# Mutations in a nanobody directed at a Roseobacteraceae Hpt domain

The nanobody covers a largely helical patch on an Hpt domain-containing protein from Roseobacteraceae, where alanines and leucines surround a glutamate and a loop borders the site. All structures and binding outcomes here are predicted by computation, and none is measured in an experiment.

Target sequence: MSDDASQISFLDPHVTDRYRHLAGFLSIEAAALHELLVACECYEAGQAVVRLIERVTCDIRDLPAMRADLDLVLRNLAEVGAGALDRAWTNGSAPADLDAAVRFYGARLGDLSARL

Starting nanobody: QVQLVESGGGLVQAGDSLRLSCAASGRTSSLYGVAWFRQAPGKEREFVAAIGLFLGFTYYADSVRGRFTISKDNAKNTVNLRMNSLKSEDTAIYYCAAITRMANINSRNQYDYDYWGQGTQVTVSS

The two are predicted to dock like this:
């Protein structure tokens, strides 16, 4: 079984640790985060989530590309949070609190991507 | 290897309610979303409603918004379509469909759906 983790062995240990926590979060939450972004009509950010989880799944640690994708997702979550009161209903439905989901993912992903 | 089986169709009067169920079996952990489509005689299959399987966001065609409700029951591994205030134009074969690709979640395009049930007939008489 080929595991290309050897390409990571020369990375800064703090970056490797941050990557591991981010990868763990994405492995659990990427599908839900993608569903949220699509519901908010943030389609480009939704594609960024798809790219992020693909890289995590294949252990591809292209940090500049990952930082760009994380930044795109975080910017879109912030914009939705700012305007969520005005337009949250195009879906008609129903996680009980769209604002809470946006705040949760924005805070957690922002924290995990800081210093990456 | 996912199988979808619809049930709950039948003959009803205009104004009645009906509940359709879509039971999923097999590798259902690979699914990202489920939708209902319908096809009336001589017409193309059209989108009715969709539900995302992680957060439960729902989406409706304009023609059914306010009358139909899609929901999921994780314990029974089913997706349900409650149809209220049925009209004769709701007469169709109703199909359940599922998406296995995250990027296509909640698509209104029938060709993005990877698995399909065999359909259940709903007939609304005036």
């Amino acid at each position: 079984m080929s595991d290309d983790a050897s390409q990571i062995s020369f990375l800064d240990p703090h970056v490797t640790d941050r990557y591991r926590h981010l990868a763990g979060f994405l492995s659990i939450e990427a599908a839900a985060l993608h569903e949220l972004l699509v519901a908010c009509e943030c389609y480009e950010a939704g594609q960024a989530v798809v790219r992020l989880i693909e890289r995590v799944t294949c252990d591809i640690r292209d940090l500049p590309a990952m930082r760009a994708d994380l930044d795109l997702v975080l910017r879109n979550l912030a914009e939705v949070g700012a305007g969520a009161l005005d337009r949250a209903w195009t879906n008609g439905s129903a996680p009980a609190d769209l604002d809470a989901a946006v705040r949760f993912y924005g805070a957690r992903l922002g924290d995990l991507s800081a210093r990456l | 290897q996912v199988q979808l089986v619809e049930s709950g169709g039948g003959l009803v009067q205009a104004g009645d309610s009906l509940r359709l169920s879509c039971a999923a079996s097999g590798r259902t952990s690979s699914l990202y979303g489920v939708a209902w489509f319908r096809q009336a005689p001589g017409k193309e299959r059209e989108f009715v409603a969709a539900i995302g399987l992680f957060l439960g966001f729902t989406y409706y065609a304009d023609s059914v918004r306010g009358r139909f409700t899609i929901s999921k029951d994780n314990a029974k591994n089913t997706v349900n379509l409650r149809m209220n205030s049925l009209k004769s134009e709701d007469t169709a074969i109703y199909y359940c469909a599922a998406i296995t690709r995250m990027a296509n979640i909640n698509s209104r395009n029938q060709y993005d759906y990877d698995y399909w049930g065999q359909g259940t007939q709903v007939t609304v008489s005036s």

Numbering is sequential along each chain and follows no antibody scheme. At the start, the nanobody's CDR2 backbone, from Phe54 to Phe57, hydrogen-bonds to target Glu35, while CDR1 and CDR3 pack against the same helix. All mutations are in the nanobody, and each design is made from and compared with the template, the best design so far.

Design 1. Gly52Asp with Ile105Val makes the modelled interaction much weaker. In the template, Gly52 of CDR2 grazes target Glu35, and Ile105 of CDR3 packs against target His34 and Glu35. The variant has no reliable binding pose. Aspartate may crowd or repel the glutamate, although the shortening at position 105 could also contribute.

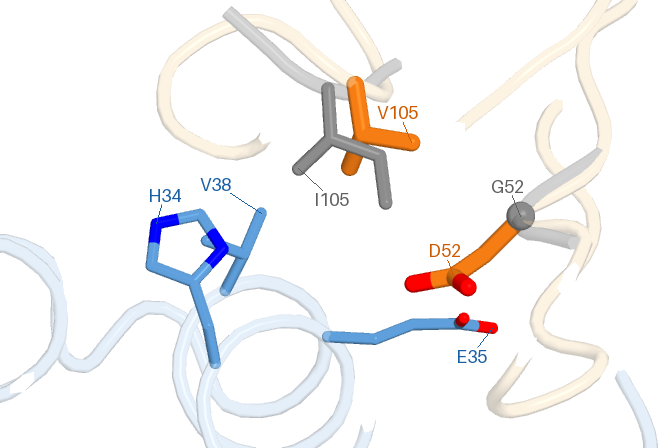
Gly52Asp and Ile105Val overlaid on the template's pose near target His34, Glu35 and Val38, with old side chains gray, new ones orange and target residues blue. The close-ups each come from a single predicted structure, whose polar contacts are dashed; the description keeps to bonds found in a majority of the models.

Design 2. With Phe57Tyr and Thr58Glu in CDR2, computed binding is about unchanged, and the template stays. Tyrosine keeps the backbone bond to target Glu35 and the packing on Glu35, Leu36, Ala39 and Pro95, but loses Leu98. Glu58 gives up threonine's hydrogen bond to target Ser93, while nanobody Arg65 gains one to the backbone of target Thr90. The conserved ring and the new bond plausibly offset the losses.

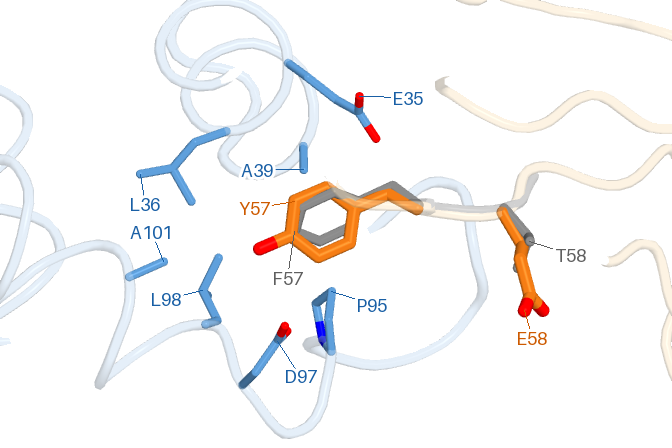
Phe57Tyr and Thr58Glu with target Glu35, Leu36, Ala39, Pro95 and Leu98.

Design 3. Leu53Arg and Ile105Val lower computed binding. CDR2 position 53 only brushes target Glu35 with either side chain, so arginine gains no salt bridge. The shorter Val105 keeps target His34 but loses Glu35, which may explain the decline. Because a pose survives with this valine, suspicion in design 1 falls mainly on Asp52.

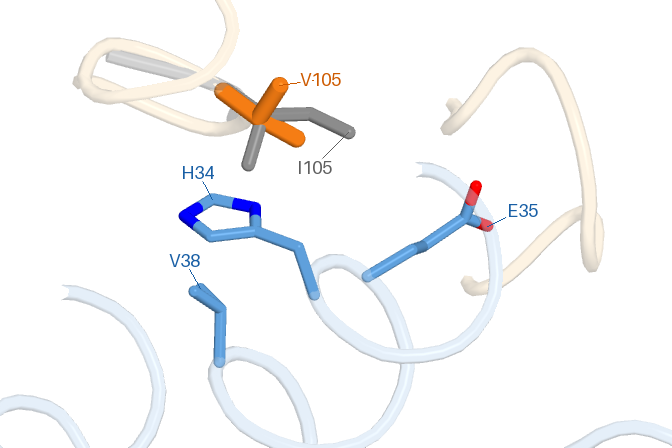
Ile105Val beside target His34, Glu35 and Val38.

Design 4. Tyr32Asp combined with Gly52Ser sends computed binding sharply down. Tyr32 of CDR1 rests on target Ala31 in the template, but the variant cannot be placed with confidence. An acid is a poor substitute for a ring against alanine, and serine adds bulk near target Glu35. Either could be responsible.

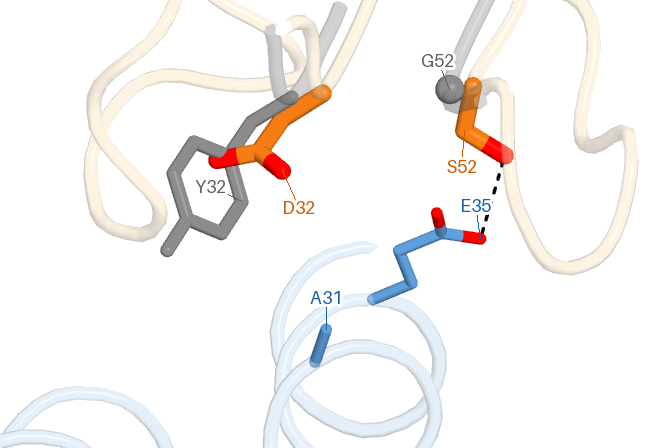
Tyr32Asp and Gly52Ser near target Ala31 and Glu35.

Design 5. After Gly52His and Phe54His, the modelled interaction is far weaker, with no dependable pose. The template's Phe54 covers target Ala31 and Ala32, a nonpolar surface that probably suits histidine less well. A ring at position 52 may also distort the loop that holds target Glu35.

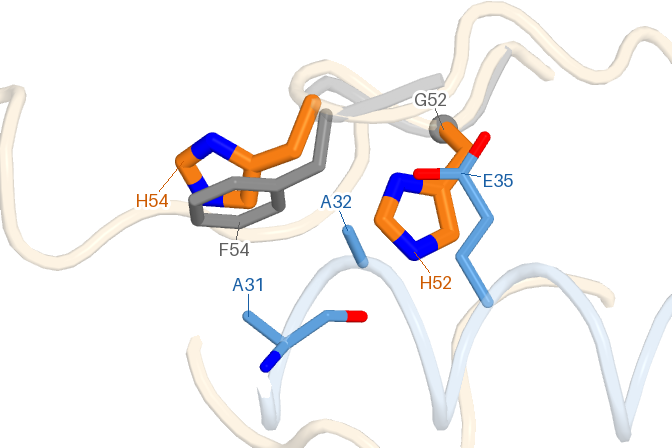
Gly52His and Phe54His overlaid on the template's pose near target Ala31, Ala32 and Glu35.

Design 6. Phe57Glu and Ile105Arg bring a large fall in computed binding, and no convincing complex forms. Both put charge where the template has hydrophobic packing. Glutamate at position 57 seems especially ill suited, since it would face target Leu36 and Leu98 and lie close to the acidic Glu35.

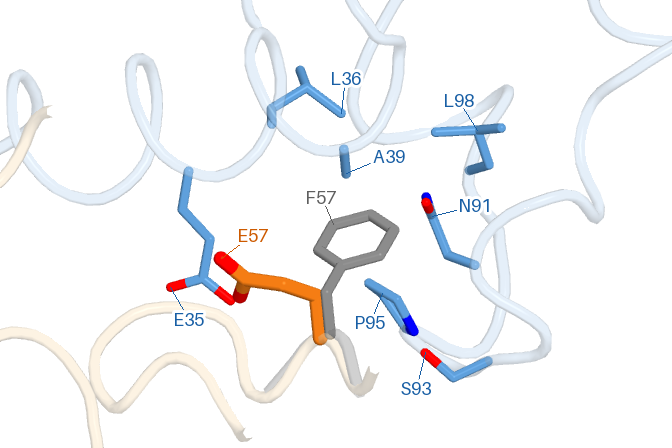
Phe57Glu overlaid on the template's pose among target Glu35, Leu36, Ala39, Pro95 and Leu98.

Design 7. The pair Gly52Ser and Tyr59His greatly weakens the modelled interaction. Tyr59 of CDR2 packs on target Asn91 in the template, whereas the variant's pose is uncertain. Ser52 is shared with design 4, which suggests that even a small side chain is unwelcome there, though it is never tested alone.

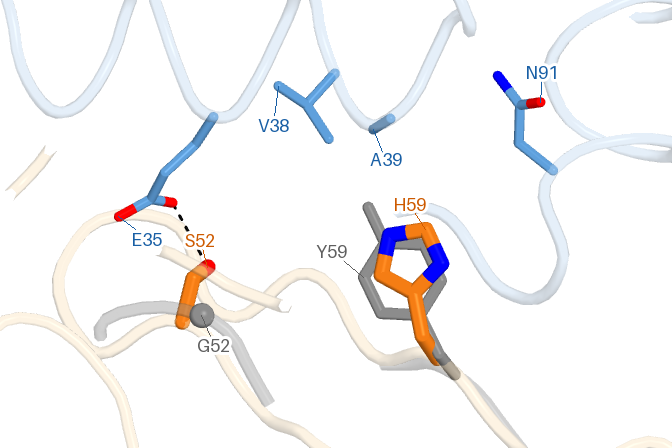
Gly52Ser and Tyr59His near target Glu35, Val38, Ala39 and Asn91.

Design 8. With Gly52Asp and Leu55Ile, computed binding drops steeply and no trustworthy pose remains. The template's Leu55 lies against target Ala32, Glu35 and Leu36. Isoleucine preserves hydrophobicity, making the recurring Asp52 the likelier cause, although branching close to the backbone could also strain CDR2.

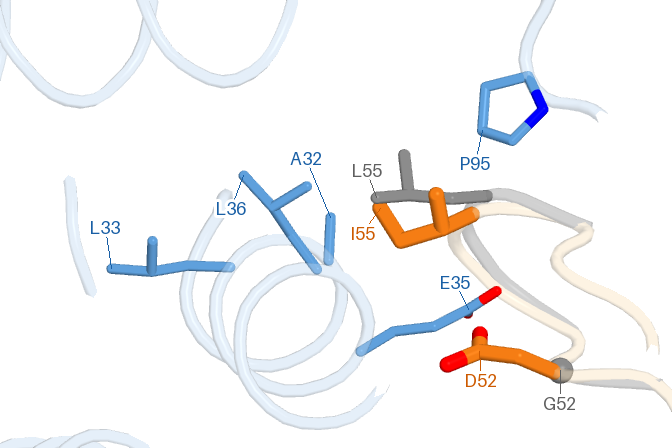
Gly52Asp and Leu55Ile overlaid on the template's pose near target Ala32, Glu35 and Leu36.

Design 9. Gly56Phe and Asn106Lys make the modelled interaction stronger. Asn106 of CDR3 hardly reaches target Val38, whereas the longer lysine packs on Val38 and Tyr43, hydrogen-bonds to Tyr43 and forms a salt bridge with Glu41. Phe56 keeps the backbone bond to target Glu35 without adding packing, and nanobody Leu53 gains a similar bond. The contacts point to the lysine, but the mutations are not separated. This design becomes the template.

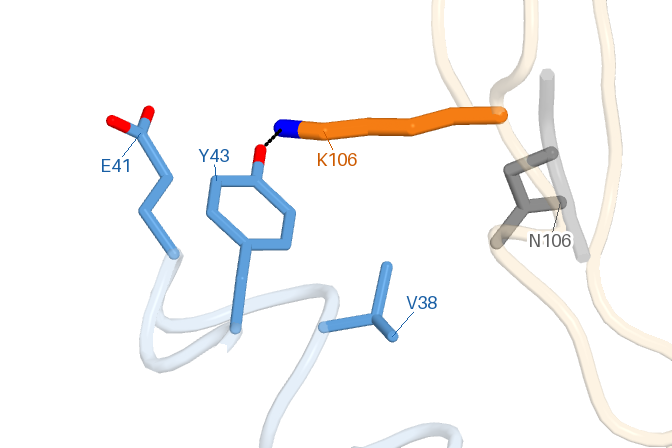
Asn106Lys with target Val38, Glu41 and Tyr43.

Design 10. Computed binding goes up with Leu53Met and Arg108Lys. The mutated residues offer little explanation: Met53 loses the backbone bond to target Glu35, and Lys108 of CDR3 only skims target Asn91, where arginine had no steady contact. Elsewhere, nanobody Tyr32 gains packing on target Glu35 and hydrogen bonds to His34 and the Glu35 backbone, while Ile105 loses its packing on Glu35 and Lys106 its bond to target Tyr43. The benefit may therefore be indirect. Both mutations are carried forward.

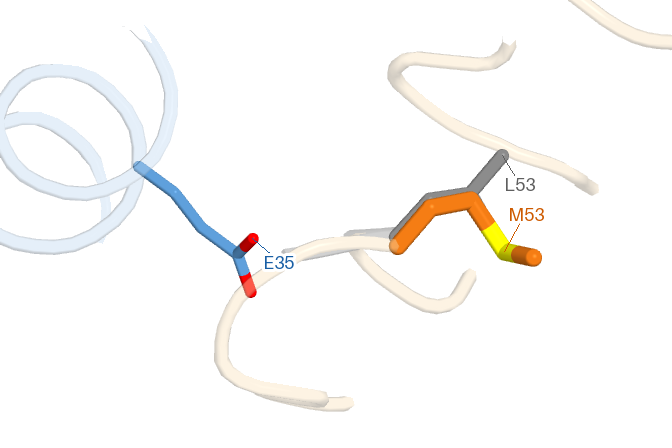
Leu53Met beside target Glu35.

Design 11. Met53Gln leaves the modelled interaction essentially as strong as before. Both side chains make only marginal contact with target Glu35, which may be why the added polarity matters little. Nanobody Arg65 loses a bond to the backbone of target Thr90 without evident cost. The template keeps Met53.

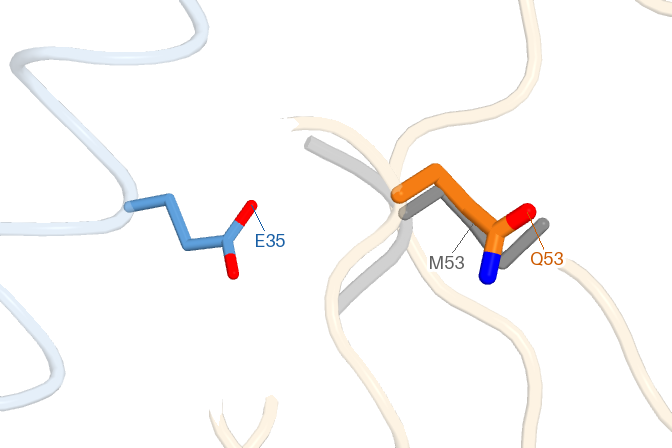
Met53Gln beside target Glu35.

Design 12. Leu55Ala together with Phe57Met reduces computed binding greatly. The backbone bonds to target Glu35 persist, but Ala55 no longer reaches target Leu36, and Met57 loses Ala94 and Pro95. Nanobody Tyr32 also loses its hydrogen bonds to the target. New bonds from Met53 and Tyr59 to target Glu35 apparently cannot make up for these losses.

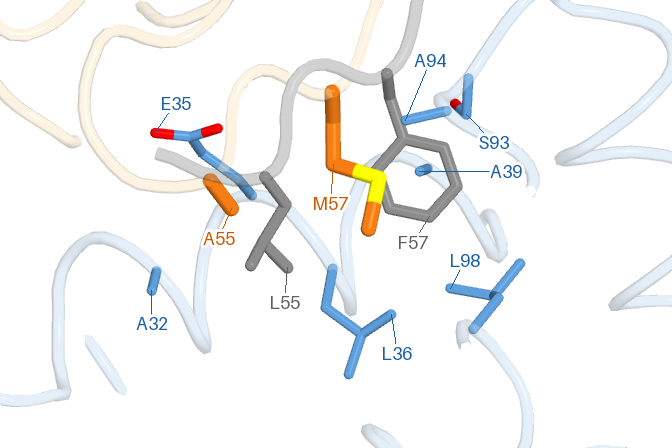
Leu55Ala and Phe57Met with target Ala32, Glu35, Leu36, Ala39, Ala94 and Leu98.

Design 13. The modelled interaction becomes much weaker with Phe57Ser and Tyr59Pro, and the pose is unresolved. Serine is too small to replace the ring against target Leu36 and Leu98. Proline removes the tyrosine that now rests on target Ala39 and may disturb the nanobody's strand.

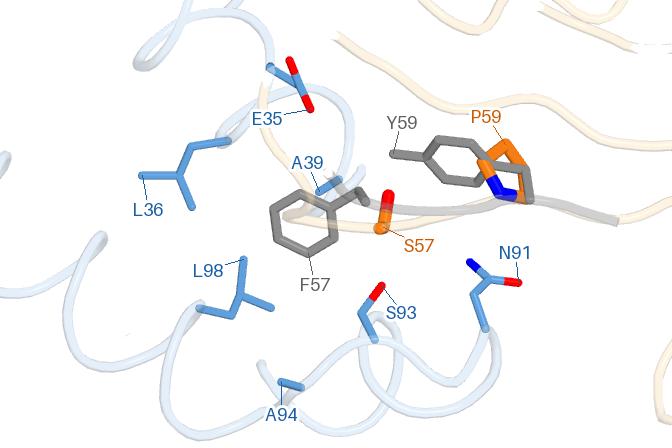
Phe57Ser and Tyr59Pro near target Leu36, Ala39, Asn91 and Leu98.

Design 14. Phe57Leu and Lys106Val cause a steep decline in computed binding. Leucine keeps its backbone bond but packs only on target Ala39 and Leu98. Valine barely meets target Val38 and forfeits the Glu41 salt bridge, and nanobody Tyr32 loses its hydrogen bonds. Nanobody Met102 and Ala103 gain contacts, but hydrophobicity alone seems not to replace the ring's breadth or the lysine's reach and charge.

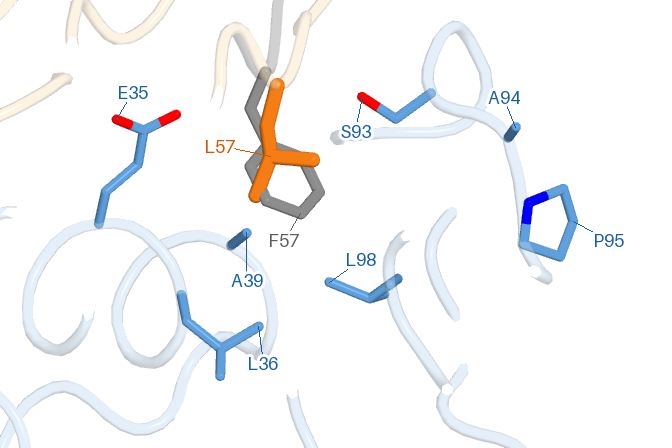
Phe57Leu among target Glu35, Leu36, Ala39, Pro95 and Leu98.

Design 15. Under Phe54Leu and Phe57Asn, computed binding goes far down. Leu54 keeps target Ala31 but loses Ala32. Asn57 retains only target Ala39, giving up even the backbone bond to Glu35. Although nanobody Lys106 regains target Tyr43, the two smaller side chains probably leave too much nonpolar surface uncovered.

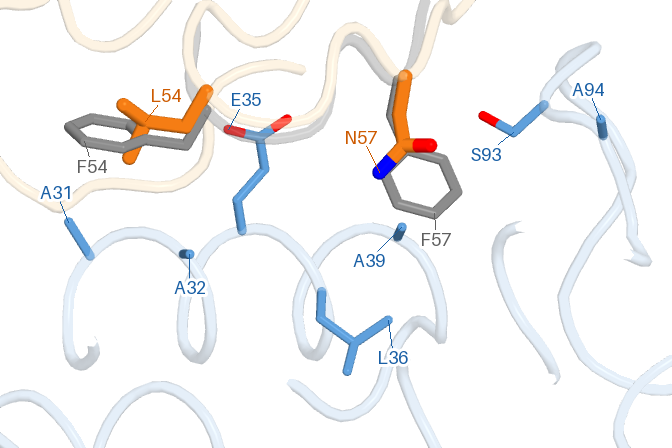
Phe54Leu and Phe57Asn with target Ala31, Ala32, Glu35, Leu36 and Ala39.

Design 16. Ile105Trp strengthens the modelled interaction. By now the template's isoleucine merely grazes target Val38. Tryptophan packs across target Glu35, Val38 and Ala39 and hydrogen-bonds to the Glu35 backbone, so its broad ring and polar NH appear to suit this helix face. Nanobody Met53 and Thr58 gain hydrogen bonds, while Leu55, Arg65 and Asn104 shed some contact. The gain belongs to this lone mutation, which enters the template.

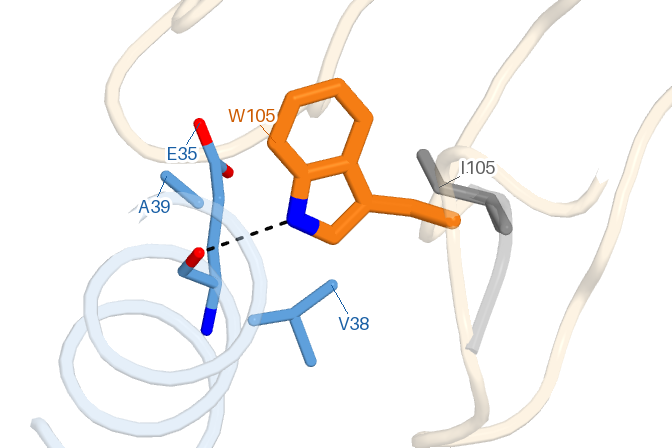
Ile105Trp against target Glu35, Val38 and Ala39.

Design 17. Leu55Phe with Phe57Arg leaves the modelled interaction far weaker, without a credible pose. Arginine brings charge to the patch around target Leu36 and Leu98, and the nearby acids evidently do not rescue it. Phenylalanine may also be too bulky for leucine's place against target Ala32 and Glu35.

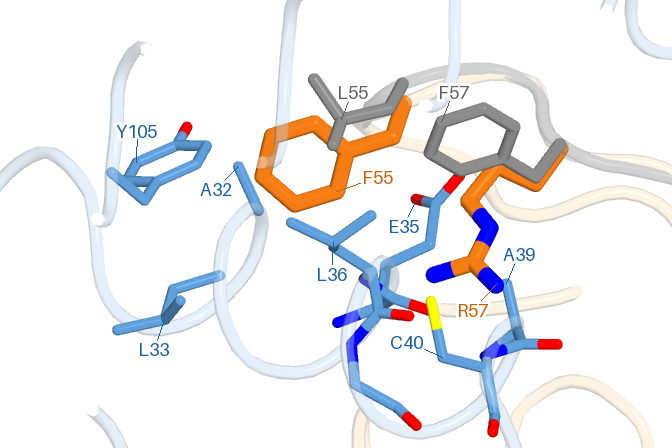
Leu55Phe and Phe57Arg overlaid on the template's pose near target Ala32, Glu35, Leu36 and Ala39.

Design 18. Gly52Ala and Phe57Ala cut computed binding severely, and the nanobody cannot be positioned reliably. One adds a methyl group near target Glu35, and the other strips away the ring covering target Leu36, Ala39 and Leu98. Both positions feature in earlier large losses, so neither can be singled out.

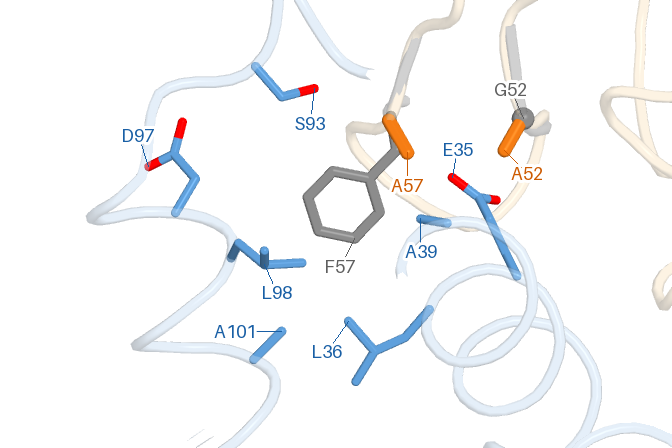
Gly52Ala and Phe57Ala near target Glu35, Leu36, Ala39 and Leu98.

The best overall is design 16, which carries Leu53Met, Gly56Phe, Ile105Trp, Asn106Lys and Arg108Lys. Its predicted binding is far stronger than that of the starting nanobody, and its interface is modelled with confidence.

Final nanobody: QVQLVESGGGLVQAGDSLRLSCAASGRTSSLYGVAWFRQAPGKEREFVAAIGMFLFFTYYADSVRGRFTISKDNAKNTVNLRMNSLKSEDTAIYYCAAITRMANWKSKNQYDYDYWGQGTQVTVSS

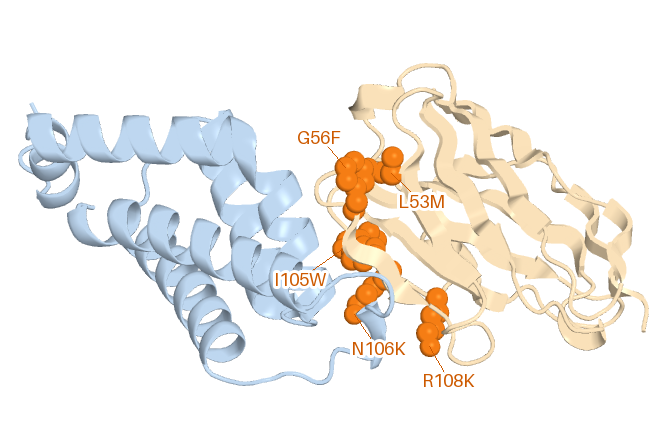
The final complex, with the target pale blue, the nanobody pale orange and side chains that differ from the start as orange spheres.

For this target, the predictions favor a binder that holds Glu35 with its backbone, here CDR2 positions 53 to 57, and covers the surrounding surface with large, mostly aromatic side chains. Nanobody Phe54 and Leu55 cover the target's Ala31 and Ala32, with Tyr32 and Met102 alongside at target His34. Position 57 appears to need phenylalanine or tyrosine over target Leu36 and Ala39. In CDR3, the predictions favor tryptophan at 105 against target Val38 and Ala39, and a long, positively charged side chain at 106 reaching target Glu41. Position 53 accepts methionine or glutamine about equally.

The changes to avoid are any side chain at position 52, a nonaromatic residue at 57, and smaller or more polar replacements at 32, 54 and 55. Each accompanies large losses in predicted binding, though always alongside another mutation, so the repeated pattern at 52 and 57 is the firmest warning.